Researcher: What surface does this minibinder cover on its target, the Lcl C-terminal domain-containing protein from Thiovulum sp. ES?

The target sequence is MNWKSACEYCEKLRLLGFSDWRLPNKDELKIAQKNKNSFRNLQSKDFWYWSINKYNNSKSWIVYFYDGGDGWNNQTNDSFAVCVRDL

The 93-residue starting binder is DKSKLKILVALFESPGNGTPYLSIMVFNSDGEVIAVLNLDDKGSIELRRRPPKRRNPDDDDDERERPEEEEITEEELEKLVKDAKEFIKKLAQ

Here is the predicted structure of the unmutated complex.
């Protein structure tokens, strides 16, 4: 899903009785990547994951779950998404 | 106050079969994982949590502020499990 769709996916998510889900920031993504083996299935997720942080108006920050490297991607390209909130 | 804890959720589906799989991770501001919950729509549940601190709740400070705010209680964890089960059941309809 592209970056705008990923943002909307989290904003529309109604889970665990909450409605304030969002894309993670870069730091939160790196925590998830560091713990990817706890998710049973994330070892097959050696892909880029969207963060909420923009690099500029047309690009947003992404984190590579293979090694935790960060970079940016065009907001029109597809990447994976997870959602986060403050508990 | 639990403002220092965060929840990350990942919802996955198997291609073609559409079997939902939900993963939930609770972590603190230091990046330490407190609990992980993995479950599917067939009632299979895997729960991993770090143990609660062994320190007495009143170790020598009866002041207003305690580090246990970065811990999840058994009641909070049970609520998360219950709510997650209900969610994935509705999704499987």
């Amino acid at each position: 899903m592209n970056w705008k769709s990923a943002c909307e996916y989290c904003e529309k998510l109604r889970l665990l009785g909450f409605s304030d889900w969002r894309l993670p920031n870069k730091d939160e993504l790196k925590i998830a990547q560091k713990n990817k083996n706890s998710f049973r299935n994330l070892q097959s997720k050696d892909f880029w994951y969207w963060s909420i942080n923009k690099y500029n108006n047309s690009k947003s920050w992404i984190v590579y779950f293979y090694d935790g490297g960060d970079g940016w991607n065009n907001q029109t390209n597809d990447s994976f998404a997870v959602c986060v909130r403050d508990l | 106050d639990k403002s220092k804890l965060k929840i990350l959720v990942a919802l996955f589906e198997s291609p073609g079969n559409g079997t939902p799989y939900l993963s939930i991770m609770v972590f603190n501001s230091d990046g330490e994982v407190i609990a992980v919950l993995n479950l599917d729509d067939k009632g299979s549940i895997e729960l991993r949590r770090r143990p609660p601190k062994r320190r007495n709740p009143d170790d020598d400070d009866d002041e207003r502020e305690r580090p246990e705010e970065e811990e999840i209680t058994e009641e909070e964890l049970e609520k998360l499990v219950k709510d997650a089960k209900e969610f994935i059941k509705k999704l499987a309809q």

Modeller: It covers a strand near the target's C-terminus and the neighbouring loops and helices. The binder's first strand pairs backbone to backbone with target Cys83, Arg85 and Leu87. Binder side chains meet a hydrophobic patch at target Leu15, Leu16 and Trp21, and another around Phe39 and Val82, beside the polar Arg40 and Asn41. All structures and outcomes here are computed predictions, not experimental measurements.

Researcher: How does the binder mutation Phe12Lys fare?

Modeller: It outperforms the starting design in silico and becomes the running best. In the first strand, Phe12 rests against target Leu42 and Lys45, whereas lysine lies against Asn41. Binder Leu22 and Ser23 also gain hydrogen bonds to that asparagine, so a flexible, polar side chain may help the binder settle against this loop.

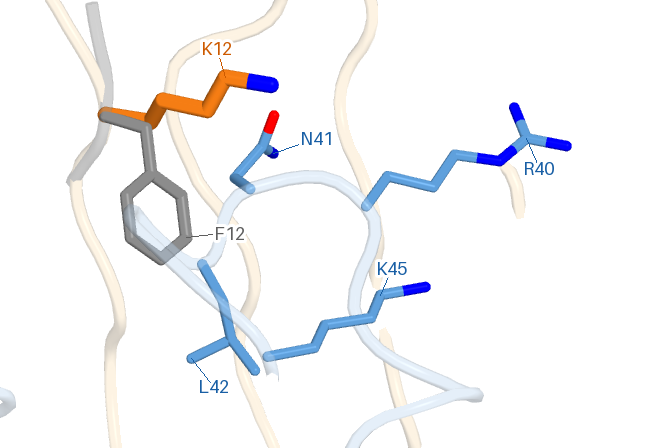
Phe12Lys, with the old side chain gray, the new one orange, and target Arg40, Asn41, Leu42 and Lys45 blue. These views use one predicted model apiece and draw its polar contacts as dashes; the text counts only contacts that most of the models share.

Researcher: What about Pro20Tyr/Asn38Leu?

Modeller: It performs about the same as the running best and is not kept. Loop position 20 makes no lasting target contact either way. In the third strand, Leu38 trades hydrogen bonds to the backbone of target Ser38 and Arg40 for packing against Phe39. Added packing here and elsewhere may offset the lost bonds, which include those just gained to target Asn41.

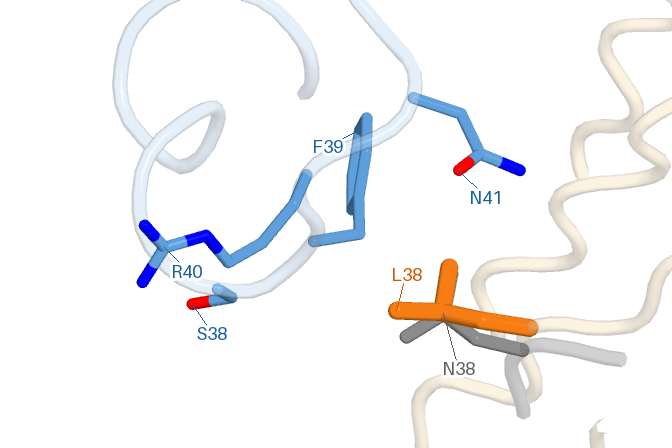
Asn38Leu beside target Ser38, Phe39, Arg40 and Asn41.

Researcher: And Ala10Met/Lys12Asn/Met25Tyr?

Modeller: It underperforms badly in silico, with no reliable binding pose. In the running best, binder Ala10 only grazes the target, while Met25 in the second strand fits against target Ile31, Ala32 and Phe39. Enlarging both could crowd the interface, but replacing Lys12 may also matter.

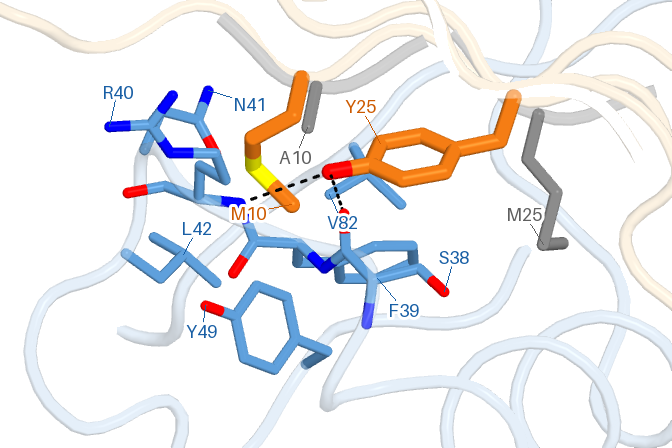
Met25Tyr and Ala10Met near target Phe39, Asn41, Leu42 and Val82.

Researcher: What does Lys12Met/Ile24Val do?

Modeller: This pair underperforms the running best in silico. Met12 still meets target Asn41, and Val24 in the second strand still meets Leu16, but binder Leu8 and Val9 lose packing against target Val84 and Cys83. Either the lost charge or the shorter side chain might shift the fit.

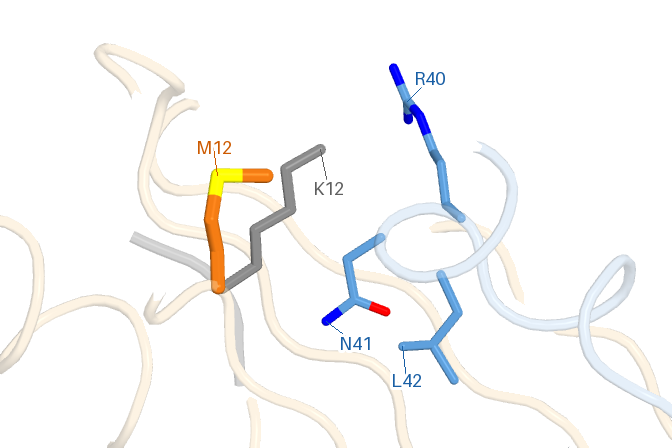
Lys12Met with target Arg40, Asn41 and Leu42.

Researcher: How about Lys6Ile/Val9Met/Leu22Phe?

Modeller: It also underperforms in silico. Ile6 in the first strand gives up lysine's salt bridge to target Glu28. Met9 keeps the backbone bond to target Cys83 but shifts some packing from there to Leu13, while Phe22 in the second strand stays on Leu15. The lost charge pair and the added bulk are both plausible causes.

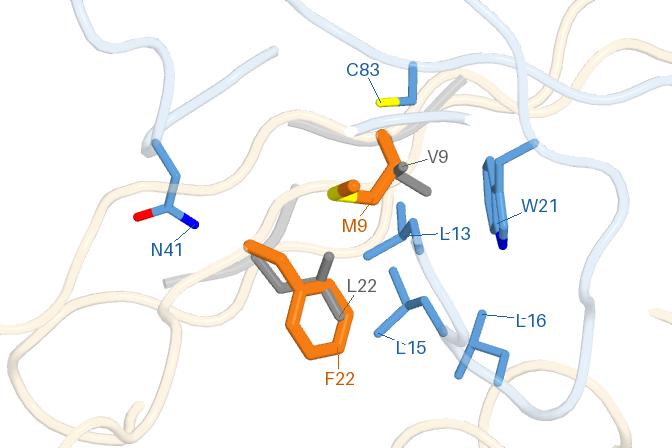
Val9Met and Leu22Phe among target Leu13, Leu15, Trp21 and Cys83.

Researcher: What happens with Met25Phe/Glu46Asp/Ala84Glu?

Modeller: The variant underperforms by a wide margin in silico, and its placement is uncertain. It puts a rigid ring at position 25, shortens the fourth-strand residue that forms a salt bridge with target Arg40, and adds a charge to the binder's helix near target Leu16. Any of these could be responsible.

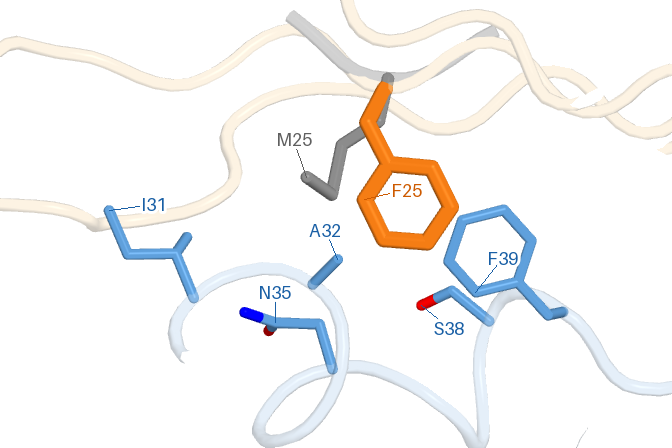
Met25Phe with target Ile31, Ala32, Asn35 and Phe39.

Researcher: And Ala10Asn/Ser23Gly/Met25Leu?

Modeller: It outperforms the running best in silico, and all three mutations carry forward. Where alanine hardly reaches, Asn10 packs against target Phe39, Leu42 and Val82 and hydrogen bonds to Gln43 and the Asn41 backbone. Gly23 gives up serine's hydrogen bonds to that loop. Leu25 keeps target Phe39 and exchanges Ile31 and Ala32 for Asn35, while binder Lys12 gains a hydrogen bond to target Asn41. An amide seems well suited to this partly polar spot, though the trial does not isolate it.

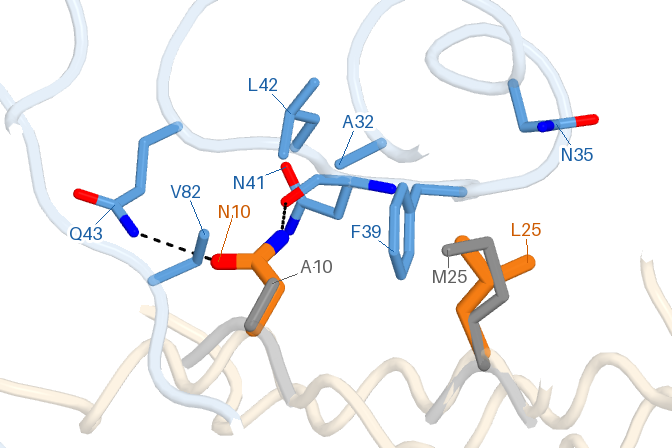
Ala10Asn and Met25Leu among target Asn35, Phe39, Asn41, Gln43 and Val82.

Researcher: How does Leu8Trp/Lys12Ala/Glu46Ile compare?

Modeller: In silico it underperforms severely, yielding no dependable pose. In the running best, first-strand Leu8 nestles among target Ala32, Phe39, Val82 and Val84, where tryptophan may not fit. Alanine also cannot make Lys12's hydrogen bond to target Asn41. Binder Glu46 has only a marginal contact to lose by now.

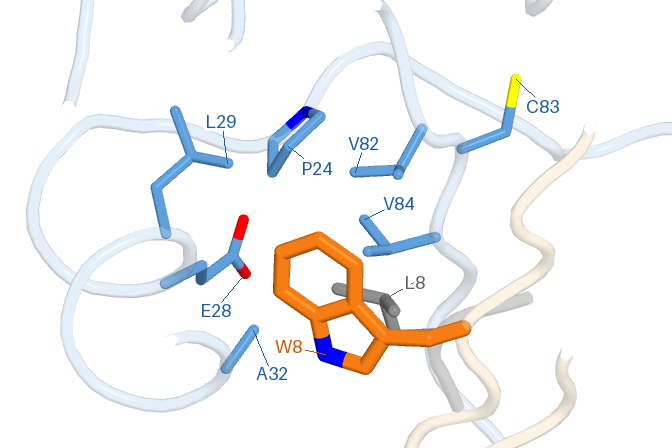
Leu8Trp with target Glu28, Ala32, Val82 and Val84.

Researcher: What about Ile7Val/Val36Thr/Asp61Pro?

Modeller: It comes out roughly level, so the running best stands. Val7 retains the backbone bond to target Arg85 and packing against Trp21 and Leu87, though it no longer packs against Arg85. Thr36 in the third strand loosens contact with target Ser38, and loop position 61 has no steady contact. The preserved strand pairing may explain the tolerance.

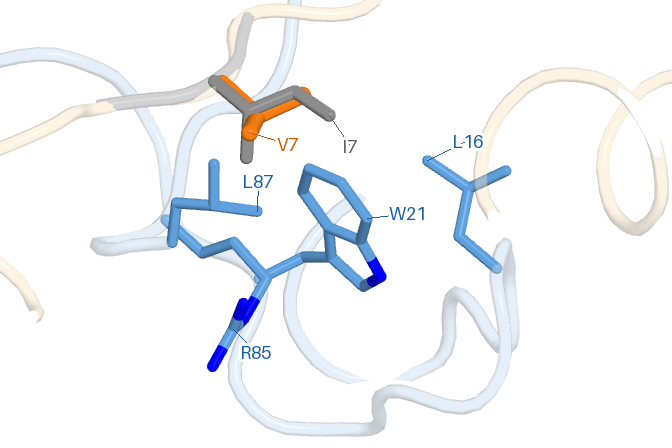
Ile7Val beside target Trp21, Arg85 and Leu87.

Researcher: And Asp40Gln/Ile72Tyr?

Modeller: This one underperforms heavily in silico. Third-strand position 40 goes from brushing target Arg40 to brushing Asn41, and loop position 72 loses its faint contact with Leu87. Binder Leu8 and Asn10 both lose target Phe39. Removing a negative charge near an arginine may contribute, but the mutated residues' own contacts do not explain so large a drop.

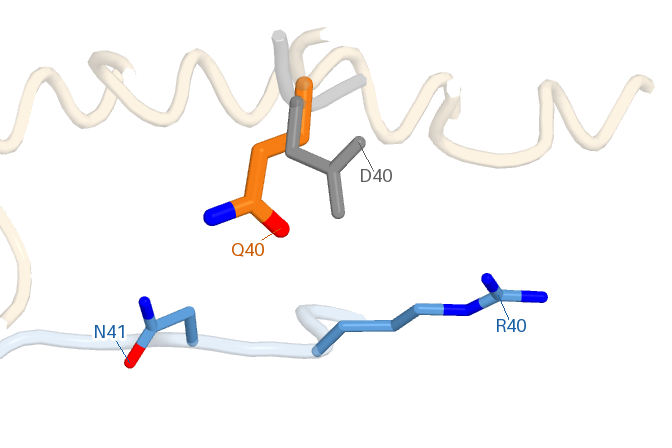
Asp40Gln near target Arg40 and Asn41.

Researcher: What does Asp1Ser/Val36Thr do?

Modeller: It outperforms the running best in silico and takes its place. Neither residue at the binder's N-terminus holds a target contact, and Thr36 only skims target Ser38, which valine packs against. The contacts do not explain the gain. Val36Thr also appears in a level trial, so its own contribution is unclear.

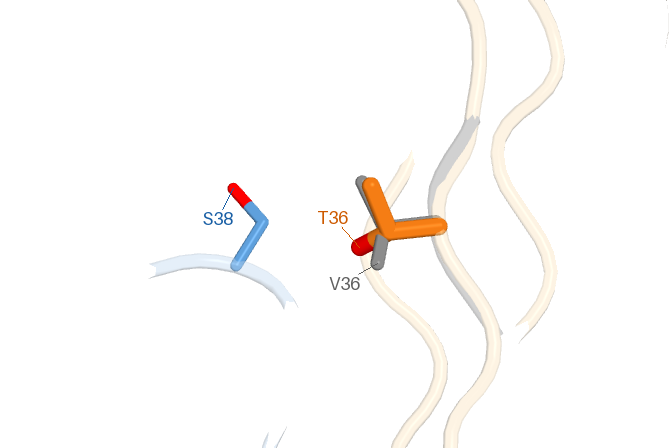
Val36Thr beside target Ser38.

Researcher: How does Val9Thr/Ile24Asp/Asn38Ser fare?

Modeller: It underperforms sharply in silico, without a credible pose. Binder Val9 and Ile24 normally cover target Leu15, Trp21 and Leu16, and burying a hydroxyl and a charge there is probably costly. Serine may also be too short to keep Asn38's hydrogen bonds to the target backbone.

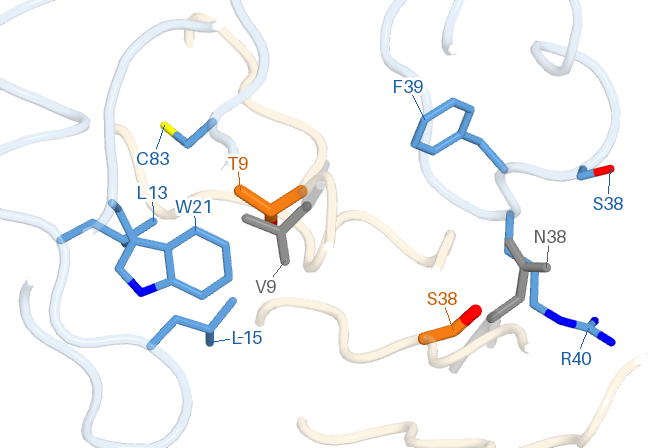
Val9Thr and Asn38Ser with target Leu15, Trp21, Ser38 and Arg40.

Researcher: And Val9Trp/Thr36Tyr?

Modeller: The running best far outperforms it in silico, and the variant cannot be placed reliably. Binder Val9 sits against target Leu15, Trp21 and Cys83, so a bulky indole could pry the paired strands apart. Tyrosine at the peripheral position 36 may share the blame.

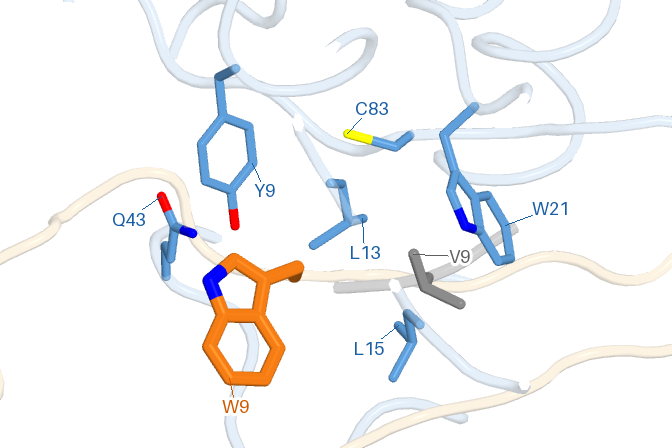
Val9Trp laid onto the earlier design's pose, with target Leu13, Leu15, Trp21 and Cys83.

Researcher: What about Ile7Arg/Tyr21Gln/Ser44Gln?

Modeller: It greatly underperforms in silico, leaving the pose unresolved. Arginine brings charge to a position that packs against target Trp21 and Leu87, close to the positive Arg85. Binder Tyr21 in the second strand and Ser44 in the fourth both hydrogen bond to target Arg40 in the running best, so two regions may be disturbed at once.

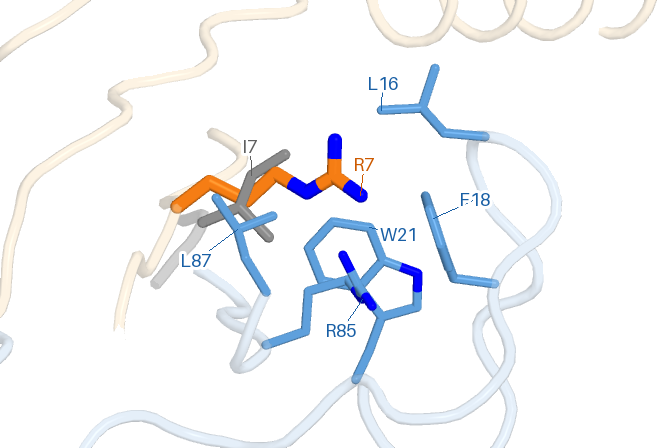
Ile7Arg among target Leu16, Trp21, Arg85 and Leu87.

Researcher: How does Leu22Met/Ala84Glu compare?

Modeller: It too underperforms by a large margin in silico, with no trustworthy pose. Binder Leu22 normally lies against target Leu15, and Ala84 just reaches Leu16. Both trials containing Ala84Glu fare very poorly, which suggests that charge is unwelcome there, although that mutation never appears alone.

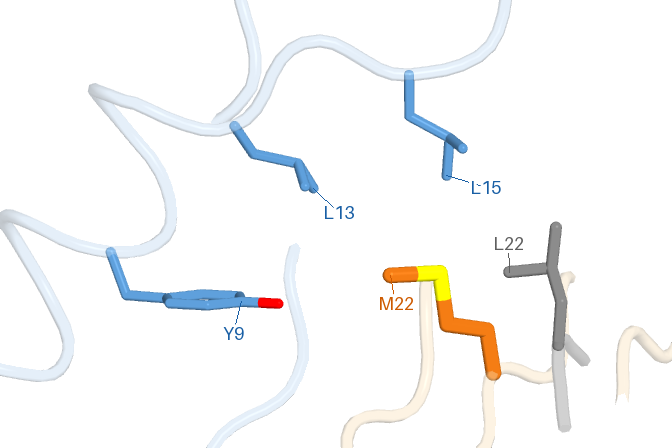
Leu22Met near target Tyr9, Leu13 and Leu15.

Researcher: And Val9Arg/Tyr21Lys/Ile45Trp?

Modeller: In silico this combination underperforms drastically, and no clear pose emerges. Arg9 would push a long, charged side chain into the patch at target Leu15 and Trp21. Lys21 replaces a ring resting on target Arg40 with a like charge. Binder Ile45, in the fourth strand, has no regular target contact, so tryptophan there might instead disturb the fold.

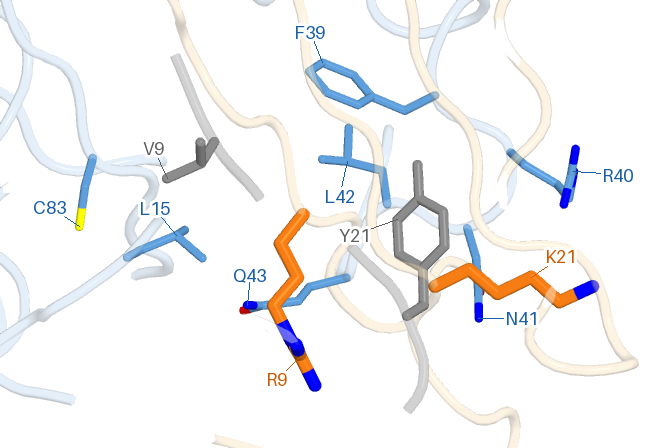
Val9Arg and Tyr21Lys laid onto the earlier design's pose, with target Leu15, Arg40, Asn41 and Cys83.

Researcher: What happens with Pro20Thr/Leu80Met/Asp83Leu?

Modeller: It outperforms the running best in silico and is kept. Helix positions 80 and 83 pack against target Leu16 before and after, and loop position 20 still lacks a stable contact. Replacing a carboxylate with leucine plausibly gives that hydrophobic residue a better partner, although no single mutation can take the credit. The gain comes despite binder Tyr21 losing its contacts with target Arg40.

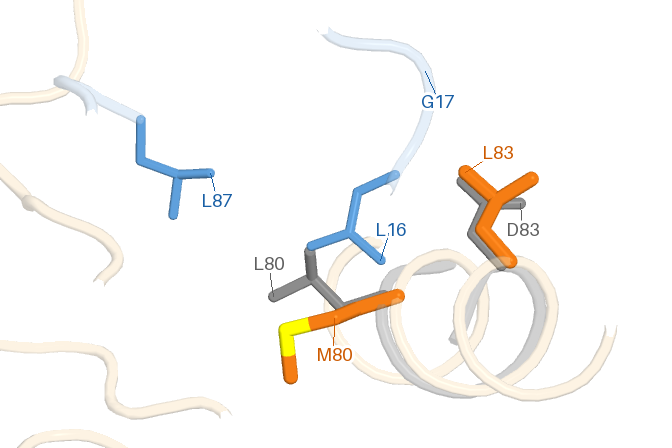
Asp83Leu and Leu80Met beside target Leu16, Gly17 and Leu87.

Researcher: Which design is best overall?

Modeller: The one carrying Asp1Ser/Ala10Asn/Phe12Lys/Pro20Thr/Ser23Gly/Met25Leu/Val36Thr/Leu80Met/Asp83Leu. It far outperforms the starting design in silico, and its interface is predicted with confidence.

Its sequence is SKSKLKILVNLKESPGNGTTYLGILVFNSDGEVIATLNLDDKGSIELRRRPPKRRNPDDDDDERERPEEEEITEEELEKMVKLAKEFIKKLAQ

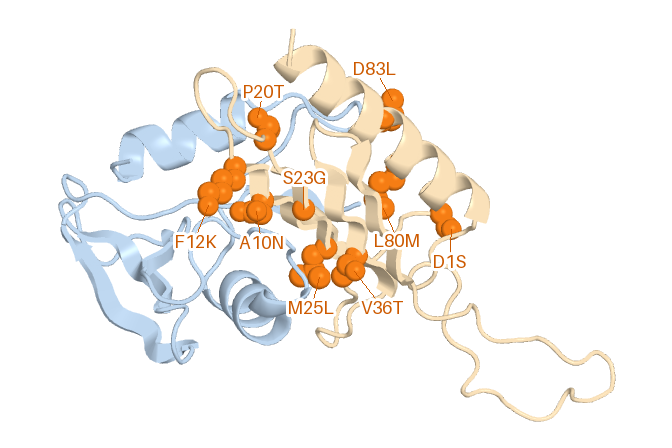
The final complex, with the target pale blue, the binder pale orange and side chains that differ from the start as orange spheres.

Researcher: So what does this target want from a binder?

Modeller: The predictions favor a first strand that pairs with the target backbone and carries modest aliphatic side chains, as in binder Ile7, Leu8 and Val9, with Lys6 reaching target Glu28 and Asp86. They favor hydrophobic cover for target Leu15 and Leu16, supplied by binder Leu22, Ile24, Met80, Leu83 and Phe87, and an aliphatic residue at binder position 25 against target Phe39. The target stretch from Ser38 to Gln43 suits hydrogen-bonding partners such as binder Asn10, Lys12 and Asn38, with Asp40 and Ser44 engaging target Arg40.

Since most mutations come in groups, the cautions are inferences. The predictions argue against large rings at binder positions 8, 9 and 25, and against charge at positions 7, 9, 24 and 84, which face the target's hydrophobic patch.